# Side-chain recognition between a nanobody and a bacterial NIL domain-containing protein

The target is a NIL domain-containing protein from bacteria.

Target sequence: MPRGFGNIRIRMADMTEVDVNITARGEQVTFPWVWRLCREFEVEVSIVRANVDADFGVIQLRLRGAVEEIQRATAWLMTTGMHVDAVQRSVGA

Starting nanobody, numbered sequentially along its chain: QLQLVESGGGLVQAGGSMRLSCAASRNIEYILMGWHRQAPGKQRELVAKIFLGATSYADSVKGRFTISRDNTKNTVYLQMNSLKVEDTAVYYCAALDGPTGETYWGQGTQVTVSS

A model of the two together, with the target as the first chain:
Amino acid sequence: MPRGFGNIRIRMADMTEVDVNITARGEQVTFPWVWRLCREFEVEVSIVRANVDADFGVIQLRLRGAVEEIQRATAWLMTTGMHVDAVQRSVGA
Amino acid sequence: QLQLVESGGGLVQAGGSMRLSCAASRNIEYILMGWHRQAPGKQRELVAKIFLGATSYADSVKGRFTISRDNTKNTVYLQMNSLKVEDTAVYYCAALDGPTGETYWGQGTQVTVSS
Repeated sequence: MPRGFGNIRIRMADMTEVDVNITARGEQVTFPWVWRLCREFEVEVSIVRANVDADFGVIQLRLRGAVEEIQRATAWLMTTGMHVDAVQRSVGA
Repeated sequence: QLQLVESGGGLVQAGGSMRLSCAASRNIEYILMGWHRQAPGKQRELVAKIFLGATSYADSVKGRFTISRDNTKNTVYLQMNSLKVEDTAVYYCAALDGPTGETYWGQGTQVTVSS
């Protein structure tokens, strides 16, 4: 079933990727958001870079998947209270 | 509440180029934006979509059309190159707000490609 904007069937050729920086503070660092992200969304999640201490972390994630799943995953991350920033990249569509 | 206003449509010769704009009434950085089109007698179809830096295109326009956006102007663009008569349609801007699940549509702009 297509999500988002209509009848385009999800295919391997329609897979794309974005990078986002996640900033986690306090309890957010130990909240199992990585596990939920990987389990509840049909996106491939890679860590490009991370600097994480007991109460603060900045993690650059690469999310690969259908655009709608990437949006759904990003929207969920934003509800966690963590700061989410897009990373500018060169992207071939 | 998100208002979308398309512009840039008109008449163009086959093989030509045209750029559509969609101005949004608020920030669109974390909103999935897209262009759809509806030719006479046909169902509305997705043409292109963009979220952050990720894009996707219908097979019929891949390599000819480019979706882009300027978050500082709250505007999404559709650059259409190598236009064909079959690209003739009303083009609609659409937005899906992920957190709310709400979908918003513009009024459409006519694109007519003559041979």

All structures and binding effects here are model predictions, and experiments might show something different.

## CDR1 against the target's helix and strand

Step 1 makes the replacement Y30->F in the starting binder, which serves as the first reference. Binder Y30, in CDR1, rests against target M78 and hydrogen-bonds to the backbone of target V84 and A86. Carrying Y30->F, the binder is predicted to bind better than the reference.

F30 keeps target M78 and lies against V84 and D85, while binder L52 loses touch with target A86. The hydroxyl's hydrogen bonds may not repay the cost of taking it out of water, and the bare ring may fit the strand more closely. This variant becomes the reference.

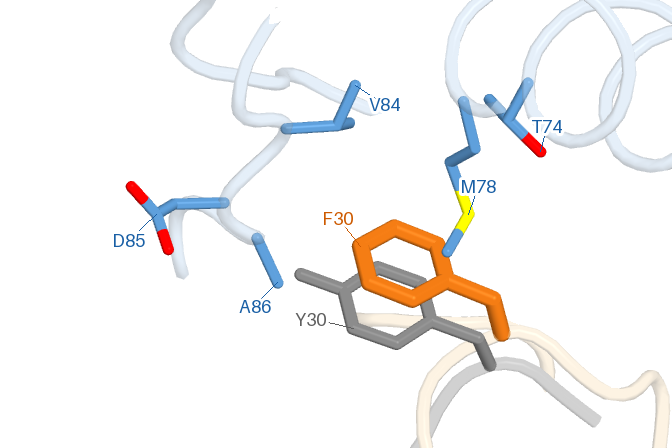
Y30->F, with the old side chain in gray, the new one in orange, and target T74, M78, V84, D85 and A86 in blue. Each close-up shows one of several predicted models, with close polar atoms joined by dashes; the discussion ignores those that don't recur across predictions.

Step 2 is L32->Q, also in CDR1. In the reference, this leucine sits against target F5, V67 and E68. At first look, the replacement seems to hurt predicted binding severely. The binder cannot be placed reliably on the target, so there are no new contacts to read. A polar amide is probably a poor substitute for leucine beside a phenyl ring and a valine.

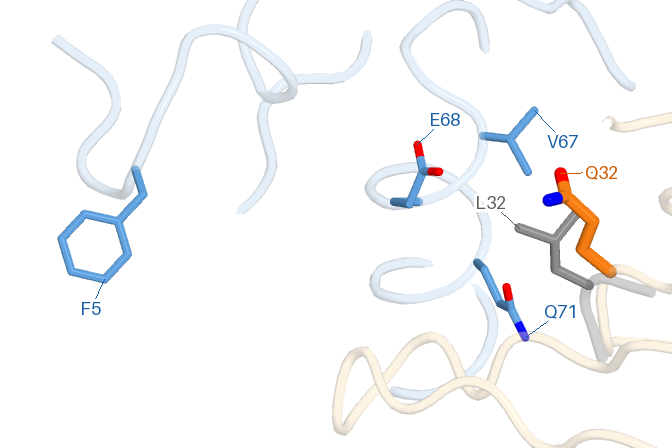
L32->Q beside target F5, V67, E68 and Q71.

Step 3 tries I31->L at the adjacent CDR1 position, where isoleucine only grazes target Q71. Given this replacement, the variant is expected to roughly equal the reference in binding.

L31 has no lasting contact with the target. Binder F30 gains target T74 and binder P99 gains target M78, while binder L32 loses target V67 and E68 and binder F51 loses V67. Position 31 appears peripheral enough to accept either isomer. The reference keeps I31.

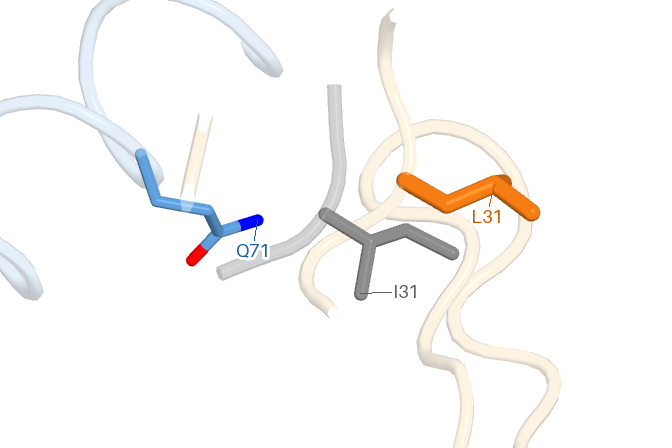
I31->L near target Q71.

## CDR1 and CDR2 along the helix

Step 4 combines I31->L + F51->Y. Binder I31 brushes target Q71, whereas F51, in CDR2, lies against V67, I70, Q71 and T74 of the target helix. Relative to the reference, the pair makes the nanobody a far poorer binder in the prediction.

L31 stays at the margin of target Q71. Y51 keeps target I70, Q71 and T74 and hydrogen-bonds to T74, but loses V67. Binder K49 moves from target V67 to E68, and binder L32 loses both. Since I31->L alone is about neutral, the tyrosine is the likely cause. Accommodating its hydroxyl may pull the binder away from V67, at a cost the hydrogen bond does not cover.

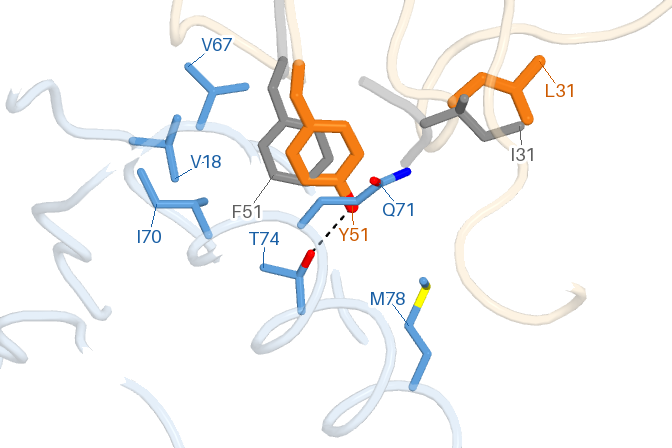
I31->L + F51->Y with target V18, V67, I70, Q71, T74 and M78.

Step 5, L32->Y, puts an aromatic side chain where the binder's leucine meets target F5, V67 and E68. With this replacement, the binder is predicted to bind worse than the reference.

Y32 touches target V67 and Q71 and hydrogen-bonds to E68, and the binder shifts on the target. Its E29, F30 and P99 gain target A86, T74 and M78, respectively. However, its K49 and F51 lose target V67, and its L96 loses a backbone hydrogen bond to target Q71. The larger ring seems to fit only by displacing its neighbours.

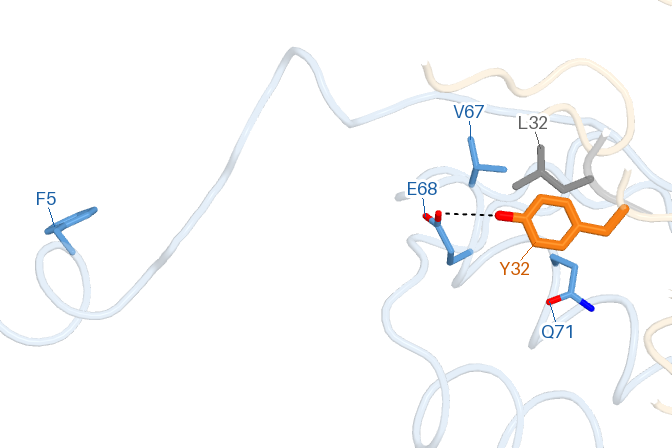
L32->Y among target F5, V67, E68 and Q71.

Step 6, F51->W, enlarges the CDR2 ring that covers target V67, I70, Q71 and T74. On a quick assessment, computed binding seems to suffer greatly. No dependable bound arrangement emerges. A plausible explanation is that the indole is too bulky for a space that accommodates a phenyl ring.

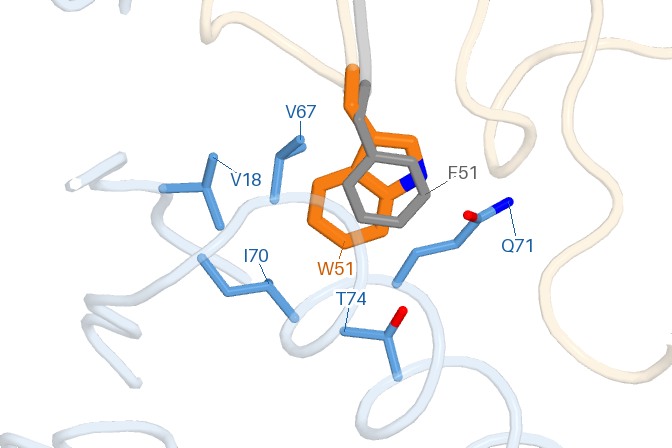
F51->W with target V18, V67, I70, Q71 and T74.

Step 7 returns to CDR1 with F30->M, where phenylalanine contacts target M78, V84 and D85. Given methionine here, the variant is expected to fall short of the reference in binding.

M30 retains only target M78, although binder L52 regains target A86. Methionine is nonpolar but narrow and flexible, and it probably lacks the broad, rigid face needed to span helix and strand.

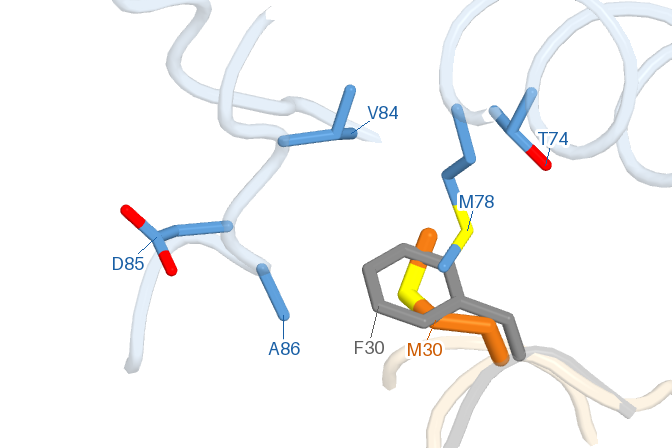
F30->M beside target T74, M78, V84, D85 and A86.

Step 8, F51->H, offers a smaller, more polar ring where phenylalanine meets target V67, I70, Q71 and T74. Compared with the reference, the result is a much poorer binder in the model.

Its position on the target is too uncertain to assign contacts. Imidazole presumably supplies less nonpolar surface and brings nitrogens that are costly to bury. Taken with tyrosine and tryptophan, it suggests that aromatic character alone is not enough at position 51.

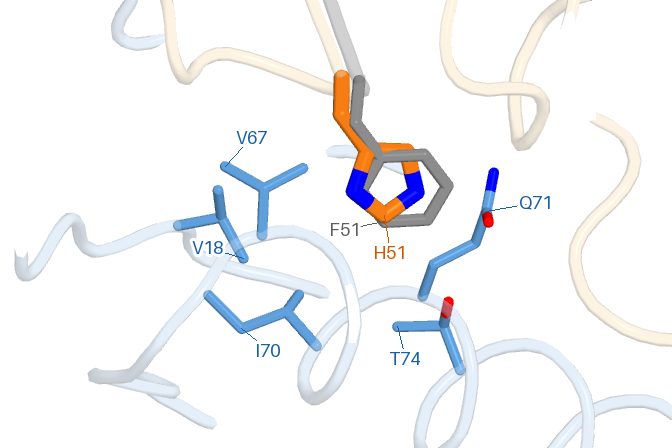
F51->H facing target V18, V67, I70, Q71 and T74.

## CDR3 and the neighbouring helix contacts

Step 9 is P99->S in CDR3, where proline leans on A75 of the target helix. Carrying serine, the binder is predicted to bind better than the reference.

S99 only skims target A75, and binder A54 loses target T16, so the contacts do not explain the gain. Removing proline's backbone constraint may let the loop relax. The reference now carries Y30->F + P99->S.

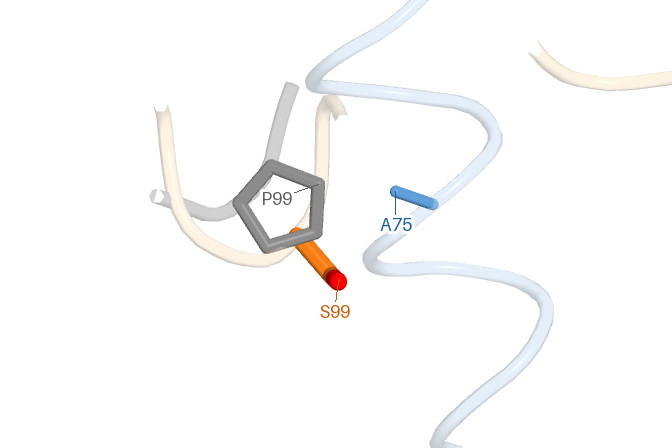
P99->S next to target A75.

Step 10 pairs I31->Y + L32->Q in CDR1. In this reference, I31 lightly touches target Q71, and L32 lies against target V67 and E68. A first reading of the prediction is that the pair badly hurts binding.

The model settles on no trustworthy complex. Glutamine at position 32 already carries a large penalty in step 2 and could account for this one. Tyrosine at position 31 does not rescue it, though its own effect is unknown.

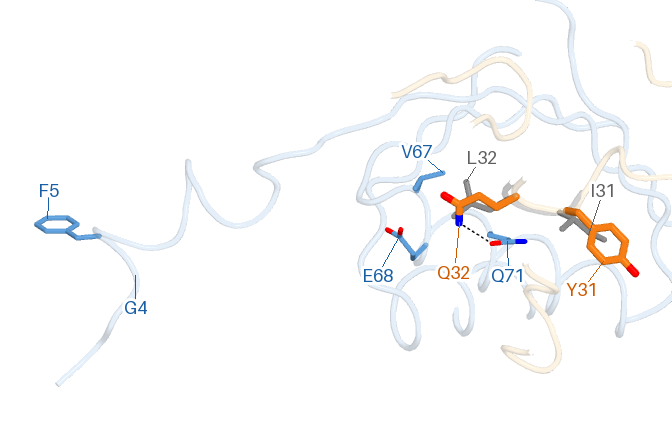
I31->Y + L32->Q with target G4, F5, V67, E68 and Q71.

Step 11 makes F51->Y + G98->E. Binder F51 covers target V67, I70, Q71 and T74, while G98, in CDR3, is in faint contact with target Q71, R72 and A75. Given both replacements, the variant is expected to fall far short of the reference in binding.

E98 makes fuller contact with the residues that glycine grazes. Y51 again hydrogen-bonds to target T74, and target V67 again loses binder positions 32, 49 and 51. Binder F30 also loses target A86, while binder K49 and A54 gain target E68 and T16, respectively. The resemblance to step 4 points to the tyrosine, although the glutamate's share cannot be separated.

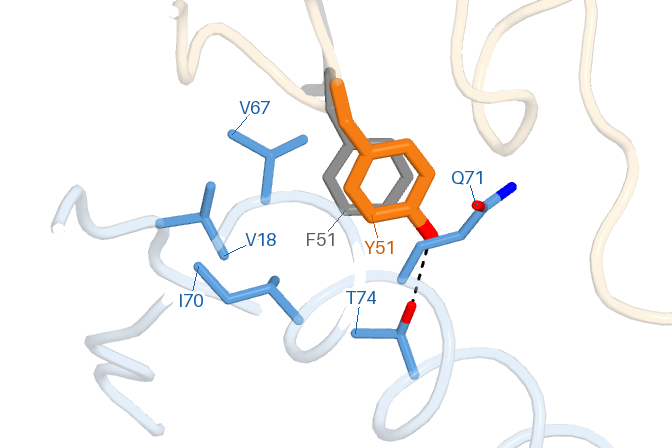
F51->Y with target V18, V67, I70, Q71 and T74.

Step 12, F30->M + F51->L, exchanges two rings for nonaromatic, nonpolar chains. Binder F30 now touches target M78, V84, D85 and A86, and F51 touches target V67, I70, Q71 and T74. Relative to the reference, the pair yields a far poorer predicted binder.

No reliable binding geometry is found. Hydrophobicity without the shape of the rings seems insufficient, but F30->M is unfavourable by itself, so the cost of leucine alone remains uncertain.

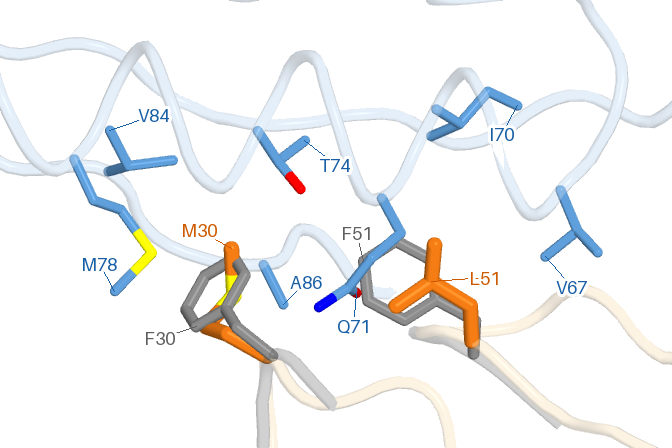
F30->M + F51->L with target V67, I70, Q71, T74, M78, V84 and A86.

## Positions bordering the contact surface

Step 13 tries T55->I at a CDR2 position with no persistent target contact. Carrying isoleucine, the binder is predicted to bind much like the reference.

I55 likewise stays clear of the target, which probably explains the tolerance. Binder K49 picks up target F5 and binder T103 picks up target G4, without evident benefit. The reference keeps T55.

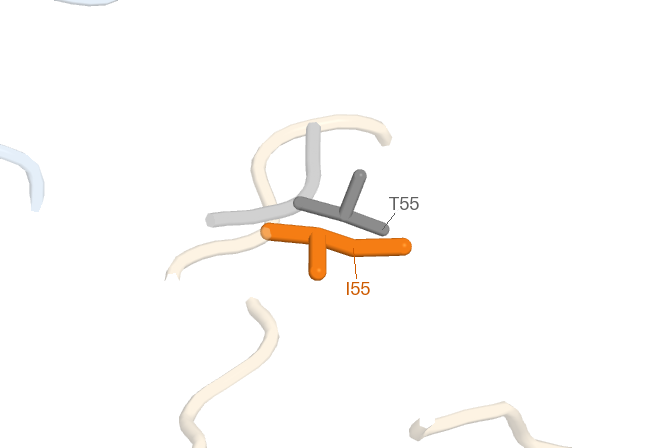
T55->I, with no target residue near enough to be drawn.

Step 14, G34->K, adds a long, positively charged side chain in CDR1, where glycine makes no regular contact with the target. On a quick pass, it seems to hurt modelled binding.

K34 only just reaches target E68 and forms no salt bridge, while binder A54 regains target T16. These contacts say little about the loss. Lysine may crowd its neighbours or partly bury a charge that finds no proper partner.

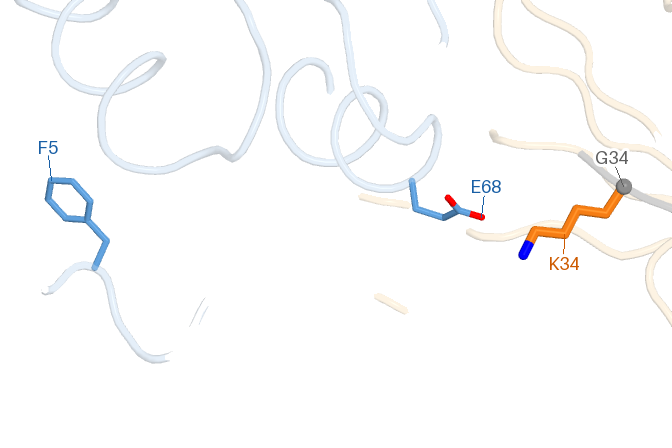
G34->K near target F5 and E68.

## The target's strands and adjoining loop

Step 15 makes L52->I + G53->T in CDR2. Binder L52 touches target V18, and G53 has no stable partner. Given the pair, the variant is expected to surpass the reference in binding.

I52 contacts target V18 and A86, and T53 reaches Q88 and R89 in the target's loop. In CDR1, E29 gains target A86, while F30 gains target T74 and a backbone hydrogen bond to target Q71. The two β-branched residues plausibly widen the interface and steady CDR2, but neither can be credited alone. Both enter the reference.

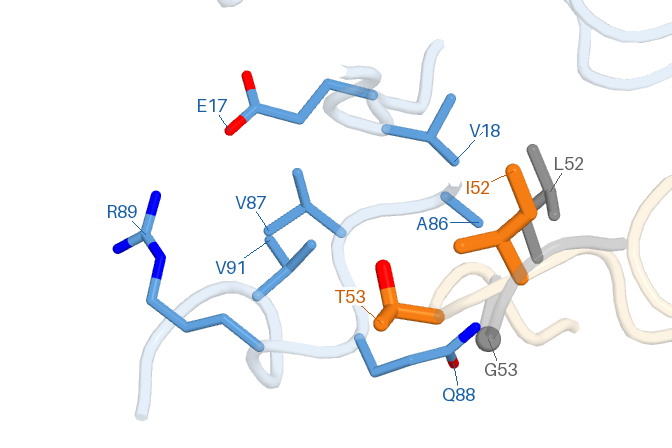
L52->I + G53->T with target E17, V18, A86, V87, Q88, R89 and V91.

Step 16 is E29->K + F30->G in CDR1. Binder E29 touches target A86. F30 spreads over target T74, M78, V84, D85 and A86 and makes a backbone hydrogen bond to Q71. Relative to the reference, the pair makes the nanobody a far poorer binder in the prediction.

K29 reaches target M78 and hydrogen-bonds to the backbone of V84, while G30 keeps only the bond to Q71. Binder F51 loses target V18 and V67, and binder K49 trades target V67 for E68. Loss of the ring is the likeliest cause, with lysine filling its place only partly, although the charge reversal may also contribute. The reference is unchanged.

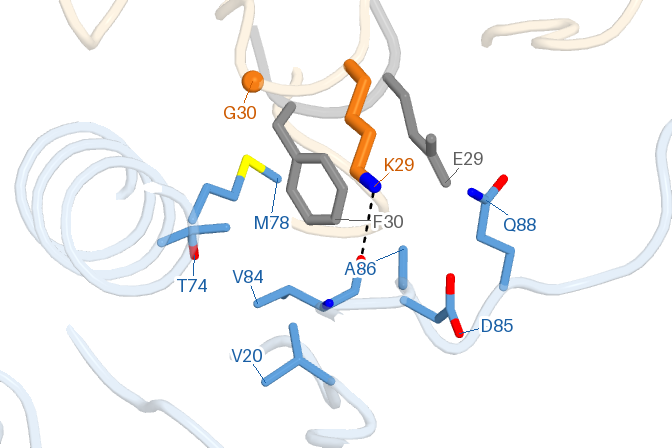
E29->K + F30->G with target V20, T74, M78, V84, D85, A86 and Q88.

## The interface as a whole

The highest-ranked design is that of step 15, carrying Y30->F + L52->I + G53->T + P99->S. It is predicted to bind far better than the start, and its interface is modelled with confidence.

Final sequence: QLQLVESGGGLVQAGGSMRLSCAASRNIEFILMGWHRQAPGKQRELVAKIFITATSYADSVKGRFTISRDNTKNTVYLQMNSLKVEDTAVYYCAALDGSTGETYWGQGTQVTVSS

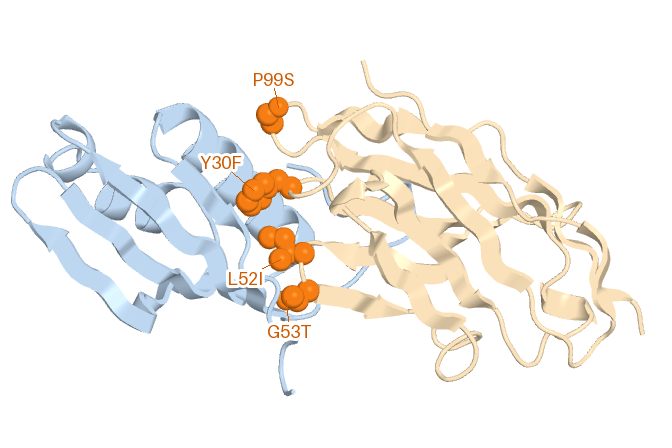
The whole final complex, with the target in pale blue, the binder in pale orange and the side chains that differ from the start as orange spheres.

For this target, the predictions favour phenylalanine at binder positions 30 and 51. F30 bridges the target helix at T74 and M78 and the strand from V84 to A86. F51 covers target V18, V67, I70, Q71 and T74. Position 32 favours leucine, a medium-sized nonpolar side chain, against target F5, V67 and E68. Binder K49 forms a salt bridge with target E68 and joins binder H36, A94, L96 and T103 around target F5, though no step tests these positions.

Around this core, the predictions favour isoleucine and threonine together at binder positions 52 and 53, and serine over proline at 99. Positions 31 and 55 tolerate leucine and isoleucine, respectively. They disfavour a larger or more polar ring at 51, glutamine or tyrosine at 32, lysine at 34, and removal of the ring at 30. At positions 30, 32 and 51, a close nonpolar fit is consistently preferred to a tyrosine that offers extra hydrogen bonding.